User: What surface does this antibody Fv cover on its target, a bacterial endonuclease domain-containing protein?

Target: MTAAEKRLWYRLRAHRFLGLSIRRQAPIGPFIADFLIPAHRLIIEVDGGRHGGVPDMARDAWLAGCGYHTLRFWNDEVMCNLPGVLQRIAEEVAE

Starting design: VH: QVQLVESGGGVVKPGGSLRVSCVVSGFTISIYIMHWVRQAPGKGLEWVSSIYPLIGSTNYAESVKGRFTISRDNAKNSLYLQMNSLRAEDTAVYYCARTGVSEGALNWFDPWGQGTLVTVSS VL: QAVVTQPPSVSGAPGQRVIISCTGSGSSLMGIMSVHWYQQLPGTAPKLLIYGNNNRPSGVPDRFSGSKSGTSASLAITGLQAEDEADYYCQSLGPGSTSVFGGGTKLTVL

Co-folded model of the target and the binder:
């Protein structure tokens, strides 16, 4: 796990975030999600670069076809604005 | 139709207190990040405070820390800024704003209210 | 201290292209975080113009564009029109989840 992923996981683990069960490095079909909130079919990805290119589009389309929604954050957003990241995740699950 | 309407501005003496309000419609204030931004007459924009309601966090510009308090009333769908120990340099139009709605961008303001004027004068 | 600097004024004739710069220094996070731009017409509230460095919200003409390189960002306005006469502000994240505005640039259409 990257430094950003470790920082986010510390806030998400052990039902610390809204009492939710959150899994890290969760296998979903042929892919592994950085974090998964199963109750909301919500995938959270923390990326070092803005996009991984064409494979990321195909991955997201496949996961969306399976009913998952993906929320992406940059490493720098997690490191420099963790409150904003957590608030954005909370907004998504409240919907 | 998202709308933000500020009120409660007026004239107050230095050292006094005033509370400005922002009533919102078209979204629920209980779950979205809200901000106060001010603009002294003839001057630029200055961020004042933000509230992160779902994680229970607030934040303040250094120039107002300890004197101003951001809060909300979910039942009234209203945002507040309590301003204490007011100074002449706090004279400004006070705008409320929401964090904009888009994936991956967390720190921009859309929409804005039209503002309410606070004048601190002897 | 996070500092975001803009030129106090720029001008251009109708139809011309103008560029408004925005530079971060000190503890500014402009080098790693997105920059956003706002237009403020005289006597009105600010309005979002560009977000996330280069995205236009619905209703903003494509003659407005944004870019960022390192600690410097630019707003470009092509086909300048009289109604573009306004104050323009850039904004980015500062330390501790603060927000930092540039000082503003007055655009005069000649």
């Amino acid at each position: 796990m990257t430094a950003a992923e470790k920082r986010l996981w510390y806030r998400l683990r052990a039902h610390r975030f809204l009492g939710l069960s959150i899994r890290r490095q969760a296998p979903i079909g042929p892919f592994i999600a950085d974090f998964l909130i199963p109750a909301h079919r919500l995938i959270i990805e923390v990326d070092g670069g803005r996009h991984g290119g064409v494979p990321d589009m195909a991955r997201d389309a496949w996961l969306a076809g399976c009913g998952y929604h993906t929320l992406r954050f940059w490493n720098d957003e997690v490191m420099c604005n963790l409150p904003g990241v957590l608030q954005r995740i909370a907004e998504e699950v409240a919907e | 139709q998202v709308q933000l309407v500020e009120s409660g501005g007026g004239v107050v003496k230095p050292g006094g207190s005033l509370r400005v309000s922002c009533v919102v419609s078209g979204f629920t204030i209980s779950i979205y990040i809200m901000h106060w931004v001010r603009q002294a007459p003839g001057k630029g924009l200055e961020w004042v405070s933000s509230i992160y309601p779902l994680i229970g966090s607030t934040n303040y510009a250094e120039s107002v820390k300890g004197r101003f308090t951001i809060s909300r009333d979910n039942a009234k769908n209203s945002l507040y800024l309590q301003m204490n120990s007011l100074r002449a340099e706090d004279t400004a139009v006070y705008y409320c704003a929401r964090t904009g709605v888009s994936e991956g961008a967390l720190n921009w303001f859309d929409p804005w209210g039209q503002g309410t004027l606070v004048t601190v004068s002897s | 201290q996070a500092v975001v600097t803009q030129p106090p004024s720029v001008s251009g004739a109708p139809g011309q292209r103008v560029i408004i710069s925005c530079t971060g220094s000190g503890s500014s996070l402009m080098g790693i975080m997105s920059v956003h731009w706002y237009q403020q017409l005289p006597g009105t509230a600010p309005k979002l113009l560009i977000y996330g460095n280069n995205n236009r919200p619905s209703g903003v003409p494509d003659r407005f564009s944004g870019s960022k390189s390192g600690t410097s960002a630019s707003l470009a306005i092509t086909g300048l029109q009289a109604e573009d006469e306004a104050d323009y502000y850039c904004q980015s994240l500062g330390p501790g989840s603060t927000s930092v505005f540039g000082g503003g640039t007055k655009l005069t259409v000649l």

Reply: It covers a mostly helical patch near the target's C-terminus. Heavy-chain loops lie over Phe73 and the stretch from Pro83 to Glu91, while light-chain loops meet Asp76, Glu77, Cys80 and Asn81. Numbering is sequential along each chain, with no antibody scheme. Every structure and binding outcome here is computed rather than measured.

User: Heavy-chain Tyr32 rests against target Glu91. Is Y32F deleterious to binding?

Reply: No, it is predicted to be neutral. Phe32 only grazes target Gln87 and Glu91, and the lost hydroxyl seems to matter little. The starting design remains the running best.

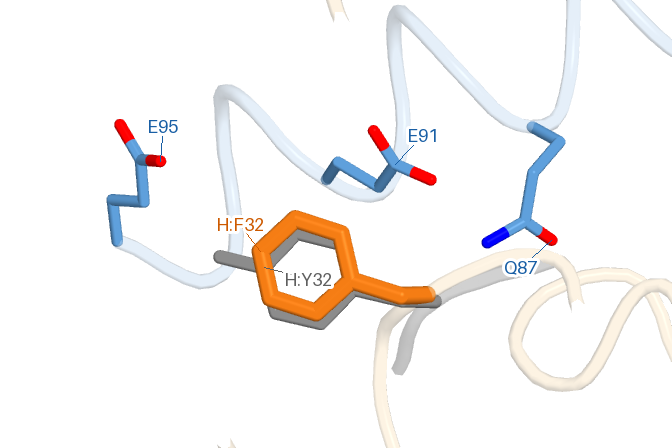
Heavy-chain Y32F near target Gln87, Glu91 and Glu95, with the old side chain gray, the new one orange and the target's residues blue. The close-ups each come from a single predicted structure, whose polar contacts are dashed; the discussion ignores those that don't recur across predictions.

User: Heavy-chain Leu106 sits against target Phe73, Val85 and Arg88. Characterise the binding outcome of L106R.

Reply: Predicted binding improves, making this the running best. Arg106 has no stable target partner in this model, but light-chain Ile32 now meets target Asp76. The benefit may be indirect; the contacts do not settle it.

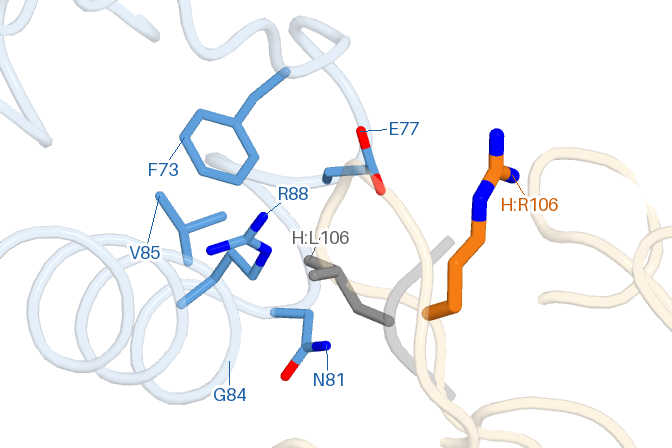
Heavy-chain L106R with target Phe73, Glu77, Val85 and Arg88.

User: Light-chain Leu93 touches target Cys80 and Asn81. Does heavy-chain Y32F + light-chain L93R, which also revisits the tyrosine by target Glu91, improve on the running best?

Reply: No, predicted binding declines sharply, and the antibody cannot be placed reliably. Y32F alone is neutral in the starting design, so suspicion falls on Arg93, whose charge may be hard to accommodate there.

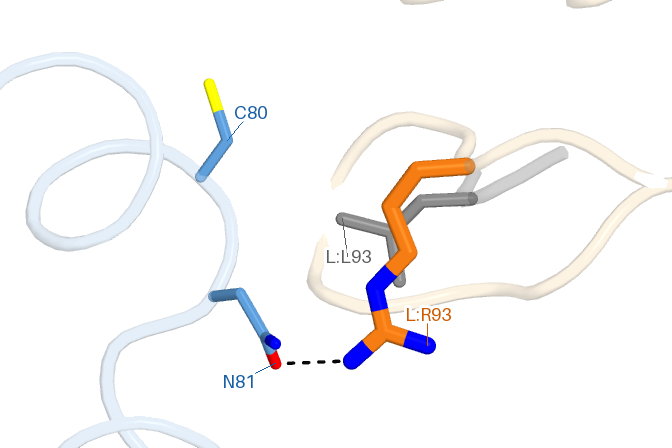
Light-chain L93R beside target Cys80 and Asn81.

User: Heavy-chain Tyr52, in CDR-H2, lies across target Pro83, Gly84 and Gln87. Is Y52M deleterious?

Reply: Yes, strongly so in the prediction. Met52 keeps only Pro83. Heavy-chain Ile31 and Leu54 lose their backbone hydrogen bonds to target Gln87, although heavy-chain Tyr32 and Ile33 gain contacts. A flexible methionine probably cannot replace a flat ring lying over the opening that a glycine leaves on the helix.

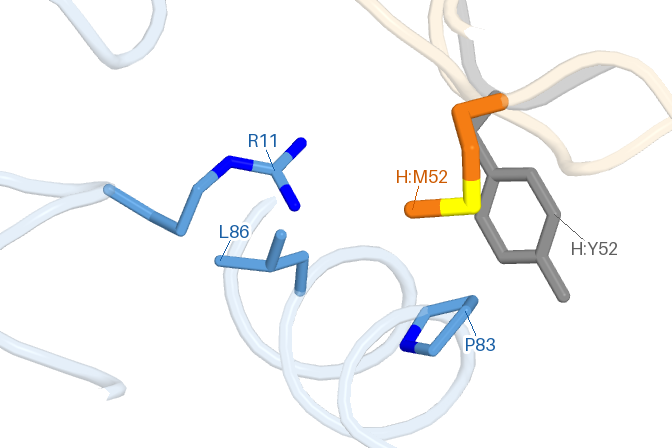
Heavy-chain Y52M with target Arg11, Pro83 and Leu86, the old binder superimposed on the new pose.

User: Heavy-chain Pro53 just brushes target Gln87. What is the binding outcome of P53Q?

Reply: Predicted binding is essentially unchanged, so the proline stays. Gln53 makes the same glancing contact, suggesting that this side chain contributes little.

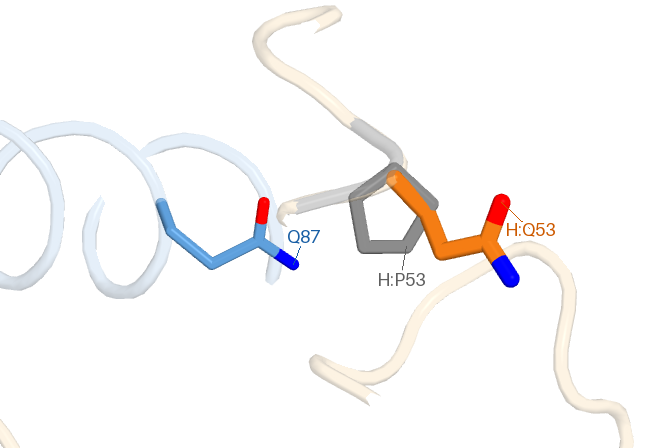
Heavy-chain P53Q next to target Gln87.

User: Back at heavy-chain Tyr52, over target Pro83, Gly84 and Gln87, does Y52W bind better than the running best?

Reply: No, computed binding falls steeply, and no dependable pose emerges. Tryptophan may be too bulky. With methionine also faring badly, the site appears to need tyrosine's particular shape or chemistry.

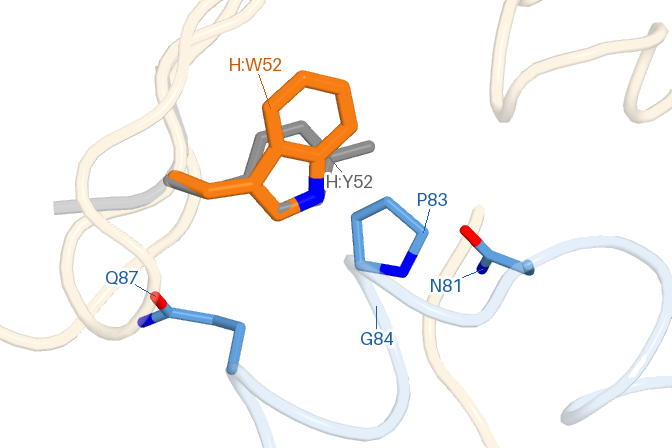
Heavy-chain Y52W overlaid on the earlier design's pose, with target Asn81, Pro83, Gly84 and Gln87.

User: Light-chain Ile32, in CDR-L1, leans on target Asp76. Is I32R deleterious?

Reply: No, it is predicted to be advantageous, and it joins heavy-chain L106R in the running best. Arg32 still lies against Asp76, forms a salt bridge with it and reaches target Cys80. Giving the carboxylate a positive partner in place of a hydrocarbon likely explains the gain.

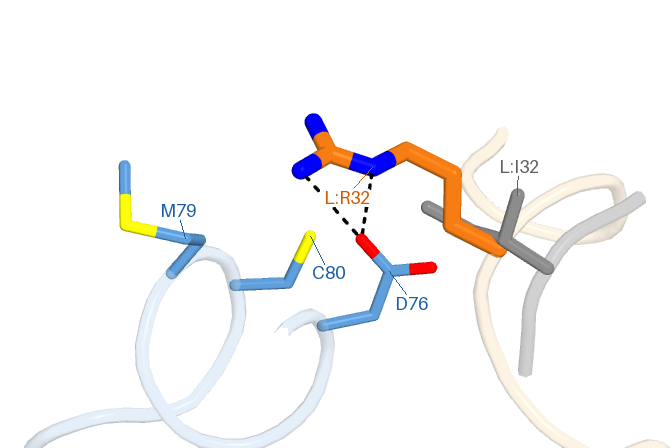
Light-chain I32R with target Asp76, Met79 and Cys80.

User: Characterise the outcome of light-chain L93F, where leucine contacts target Cys80 and Asn81.

Reply: Modelled binding is about the same, and the leucine is retained. Phe93 holds Asn81 but loses Cys80. The position seems to tolerate a larger nonpolar group without profiting from it.

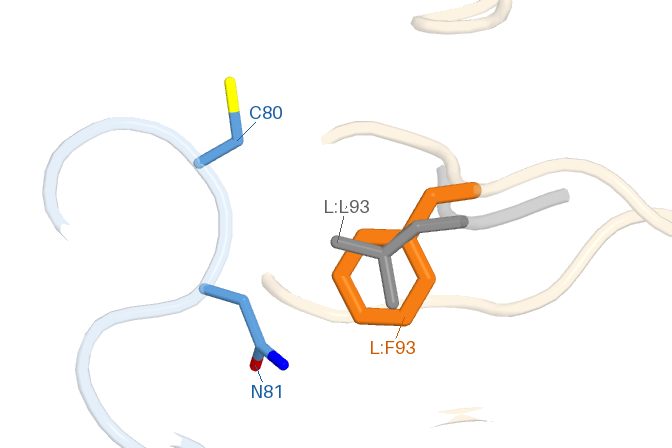
Light-chain L93F beside target Cys80 and Asn81.

User: Heavy-chain Ile33 presses on target Gln87, which heavy-chain Pro53 skims. Does I33V + P53L improve on the running best?

Reply: No, predicted binding declines. Val33 and Leu53 touch Gln87 much as before, but heavy-chain Leu54 stops packing against it, while heavy-chain Ile55 gains a backbone hydrogen bond to it. CDR-H2 may have shifted unfavorably, though neither change can be blamed alone.

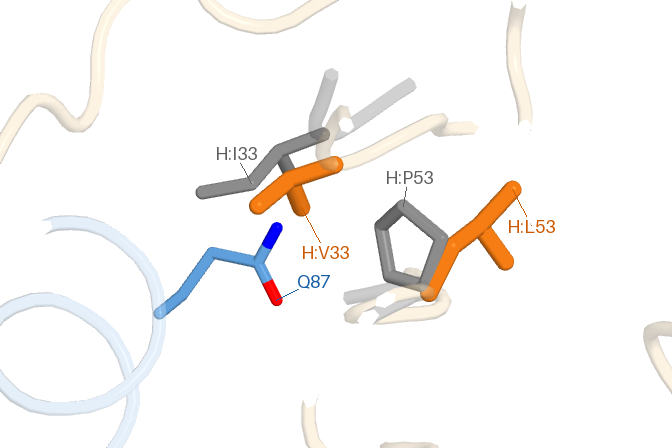
Heavy-chain I33V + P53L around target Gln87.

User: Heavy-chain Ile55 nestles among target Pro83, Leu86 and Gln87. Is I55G deleterious?

Reply: Yes, the predicted loss is large, with no trustworthy pose to inspect. Glycine removes the nonpolar side chain and loosens the backbone, and either effect could be costly.

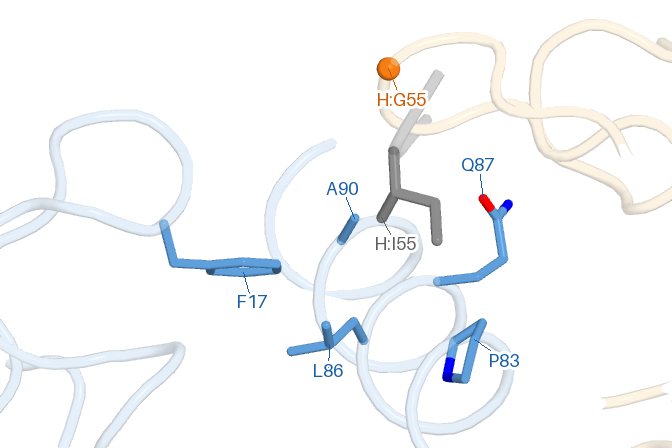
Heavy-chain I55G placed on the earlier design's pose, with target Phe17, Pro83, Leu86, Gln87 and Ala90.

User: Heavy-chain Leu54 covers target Gln87, Ala90 and Glu91, with a backbone hydrogen bond to Gln87. Characterise the outcome of L54S.

Reply: Predicted binding is severely impaired. Ser54 keeps that bond and adds another to Gln87, but the leucine's packing disappears. Heavy-chain Ile55 also slips off target Gln87, and heavy-chain Ala105 off target Gly84. An added hydrogen bond apparently cannot repay the lost nonpolar contact.

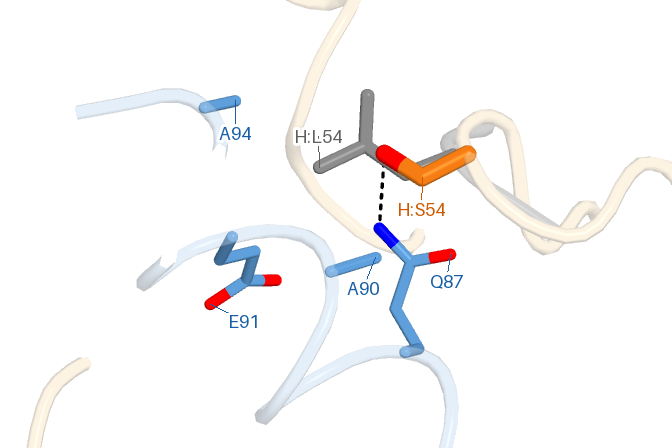
Heavy-chain L54S with target Gln87, Ala90, Glu91 and Ala94.

User: Returning to heavy-chain Ile55, against target Pro83, Leu86 and Gln87, does I55T bind better than the running best?

Reply: No, it is expected to bind far more weakly. Thr55 retains only Leu86, and heavy-chain Ala105 loses target Gly84. Threonine branches like isoleucine but is smaller and polar, so together with glycine it points to a need for hydrophobic bulk.

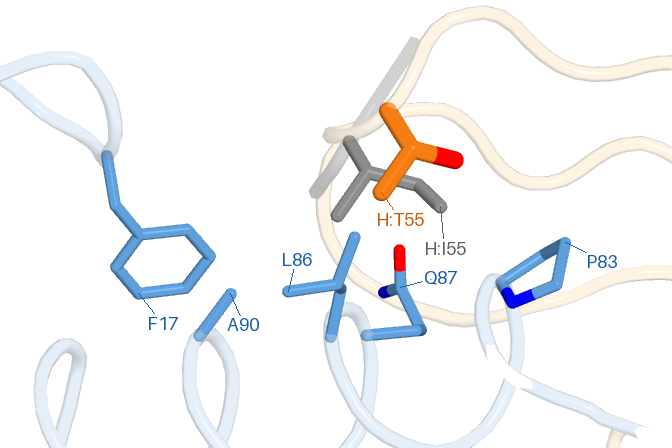
Heavy-chain I55T among target Phe17, Pro83, Leu86, Gln87 and Ala90.

User: Heavy-chain Gly104, in CDR-H3, makes faint contact with target Arg72, Phe73, Glu77 and Arg88. Is G104L deleterious?

Reply: No, it is neutral in the prediction, and the glycine stays. Leu104 merely skims Glu77 and Arg88, while heavy-chain Ala105 loses target Gly84. There seems to be room for a side chain, but little for leucine to grip.

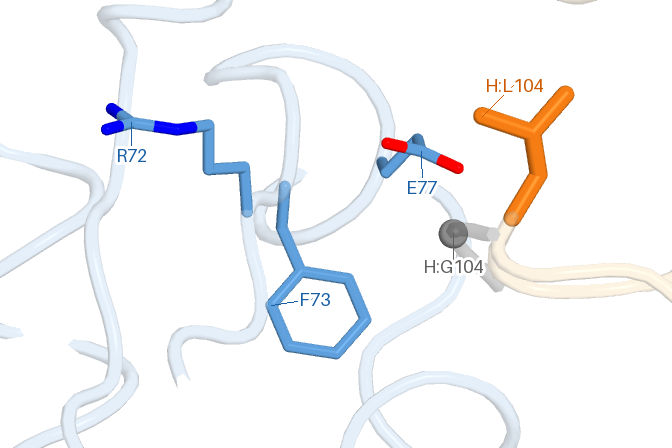
Heavy-chain G104L near target Arg72, Phe73 and Glu77.

User: Light-chain Ser97 hydrogen-bonds to target Asn81, and heavy-chain Leu54 spans target Gln87, Ala90 and Glu91. What is the outcome of heavy-chain L54F + light-chain S97I?

Reply: Computed binding is greatly impaired. Phe54 meets target Leu18, Gln87 and Ala90 but loses Glu91 and the backbone bond to Gln87. Ile97 trades the Asn81 bond for contact with target Pro83. Heavy-chain Pro53 settles against Gln87, while other contacts loosen in both chains. The lost hydrogen bonds may matter, but the two changes cannot be separated.

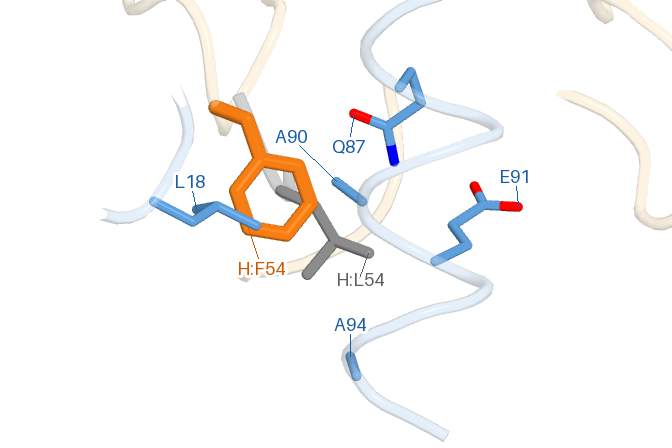
Heavy-chain L54F with target Leu18, Gln87, Ala90 and Glu91.

User: Heavy-chain Tyr32 now only grazes target Glu91, and heavy-chain Ser57 has no lasting target contact. Does Y32H + S57F improve on the running best?

Reply: Yes, predicted binding improves, and both changes are kept. His32 has no consistent partner, whereas Phe57 lies against target Pro83. Aromatic rings often stack well on proline, a plausible reason for the gain, although neither change is tested alone.

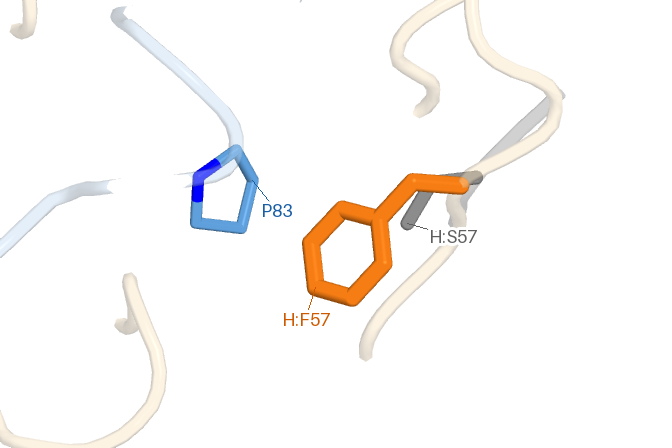
Heavy-chain S57F beside target Pro83.

User: Which design is best overall?

Reply: It carries heavy-chain Y32H + S57F + L106R and light-chain I32R. Its predicted binding is far better than the starting design's, and its interface is modelled with confidence. In this model, heavy-chain Arg106 forms a salt bridge with target Glu91, though it also sits near the like charge of target Arg88.

Final design: VH: QVQLVESGGGVVKPGGSLRVSCVVSGFTISIHIMHWVRQAPGKGLEWVSSIYPLIGFTNYAESVKGRFTISRDNAKNSLYLQMNSLRAEDTAVYYCARTGVSEGARNWFDPWGQGTLVTVSS VL: QAVVTQPPSVSGAPGQRVIISCTGSGSSLMGRMSVHWYQQLPGTAPKLLIYGNNNRPSGVPDRFSGSKSGTSASLAITGLQAEDEADYYCQSLGPGSTSVFGGGTKLTVL

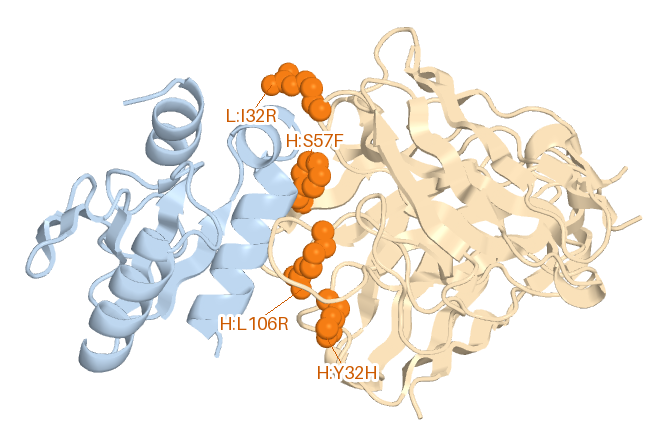
The whole final complex, with the target pale blue, the binder pale orange and side chains that differ from the start as orange spheres.

User: What does this target want from a binder?

Reply: The predictions favor a closely fitted, largely nonpolar CDR-H2 on the target helix from Pro83 to Glu91. That means heavy-chain Tyr52 over Pro83 and Gly84, with aliphatic Leu54 and Ile55 alongside and backbone hydrogen bonds from heavy-chain Ile31 and Leu54 to target Gln87.

Around that core, they favor arginine at light-chain position 32, facing target Asp76, and at heavy-chain position 106, where the reason is less certain. An aromatic at heavy-chain position 57 looks useful, though it appears only together with Y32H. Light-chain position 93 accepts leucine or phenylalanine.

They disfavor small or polar replacements at heavy-chain positions 54 and 55, methionine or tryptophan at heavy-chain position 52, and probably arginine at light-chain position 93. Changes that leave only glancing contacts, such as heavy-chain Y32F, P53Q or G104L on their own, make little predicted difference.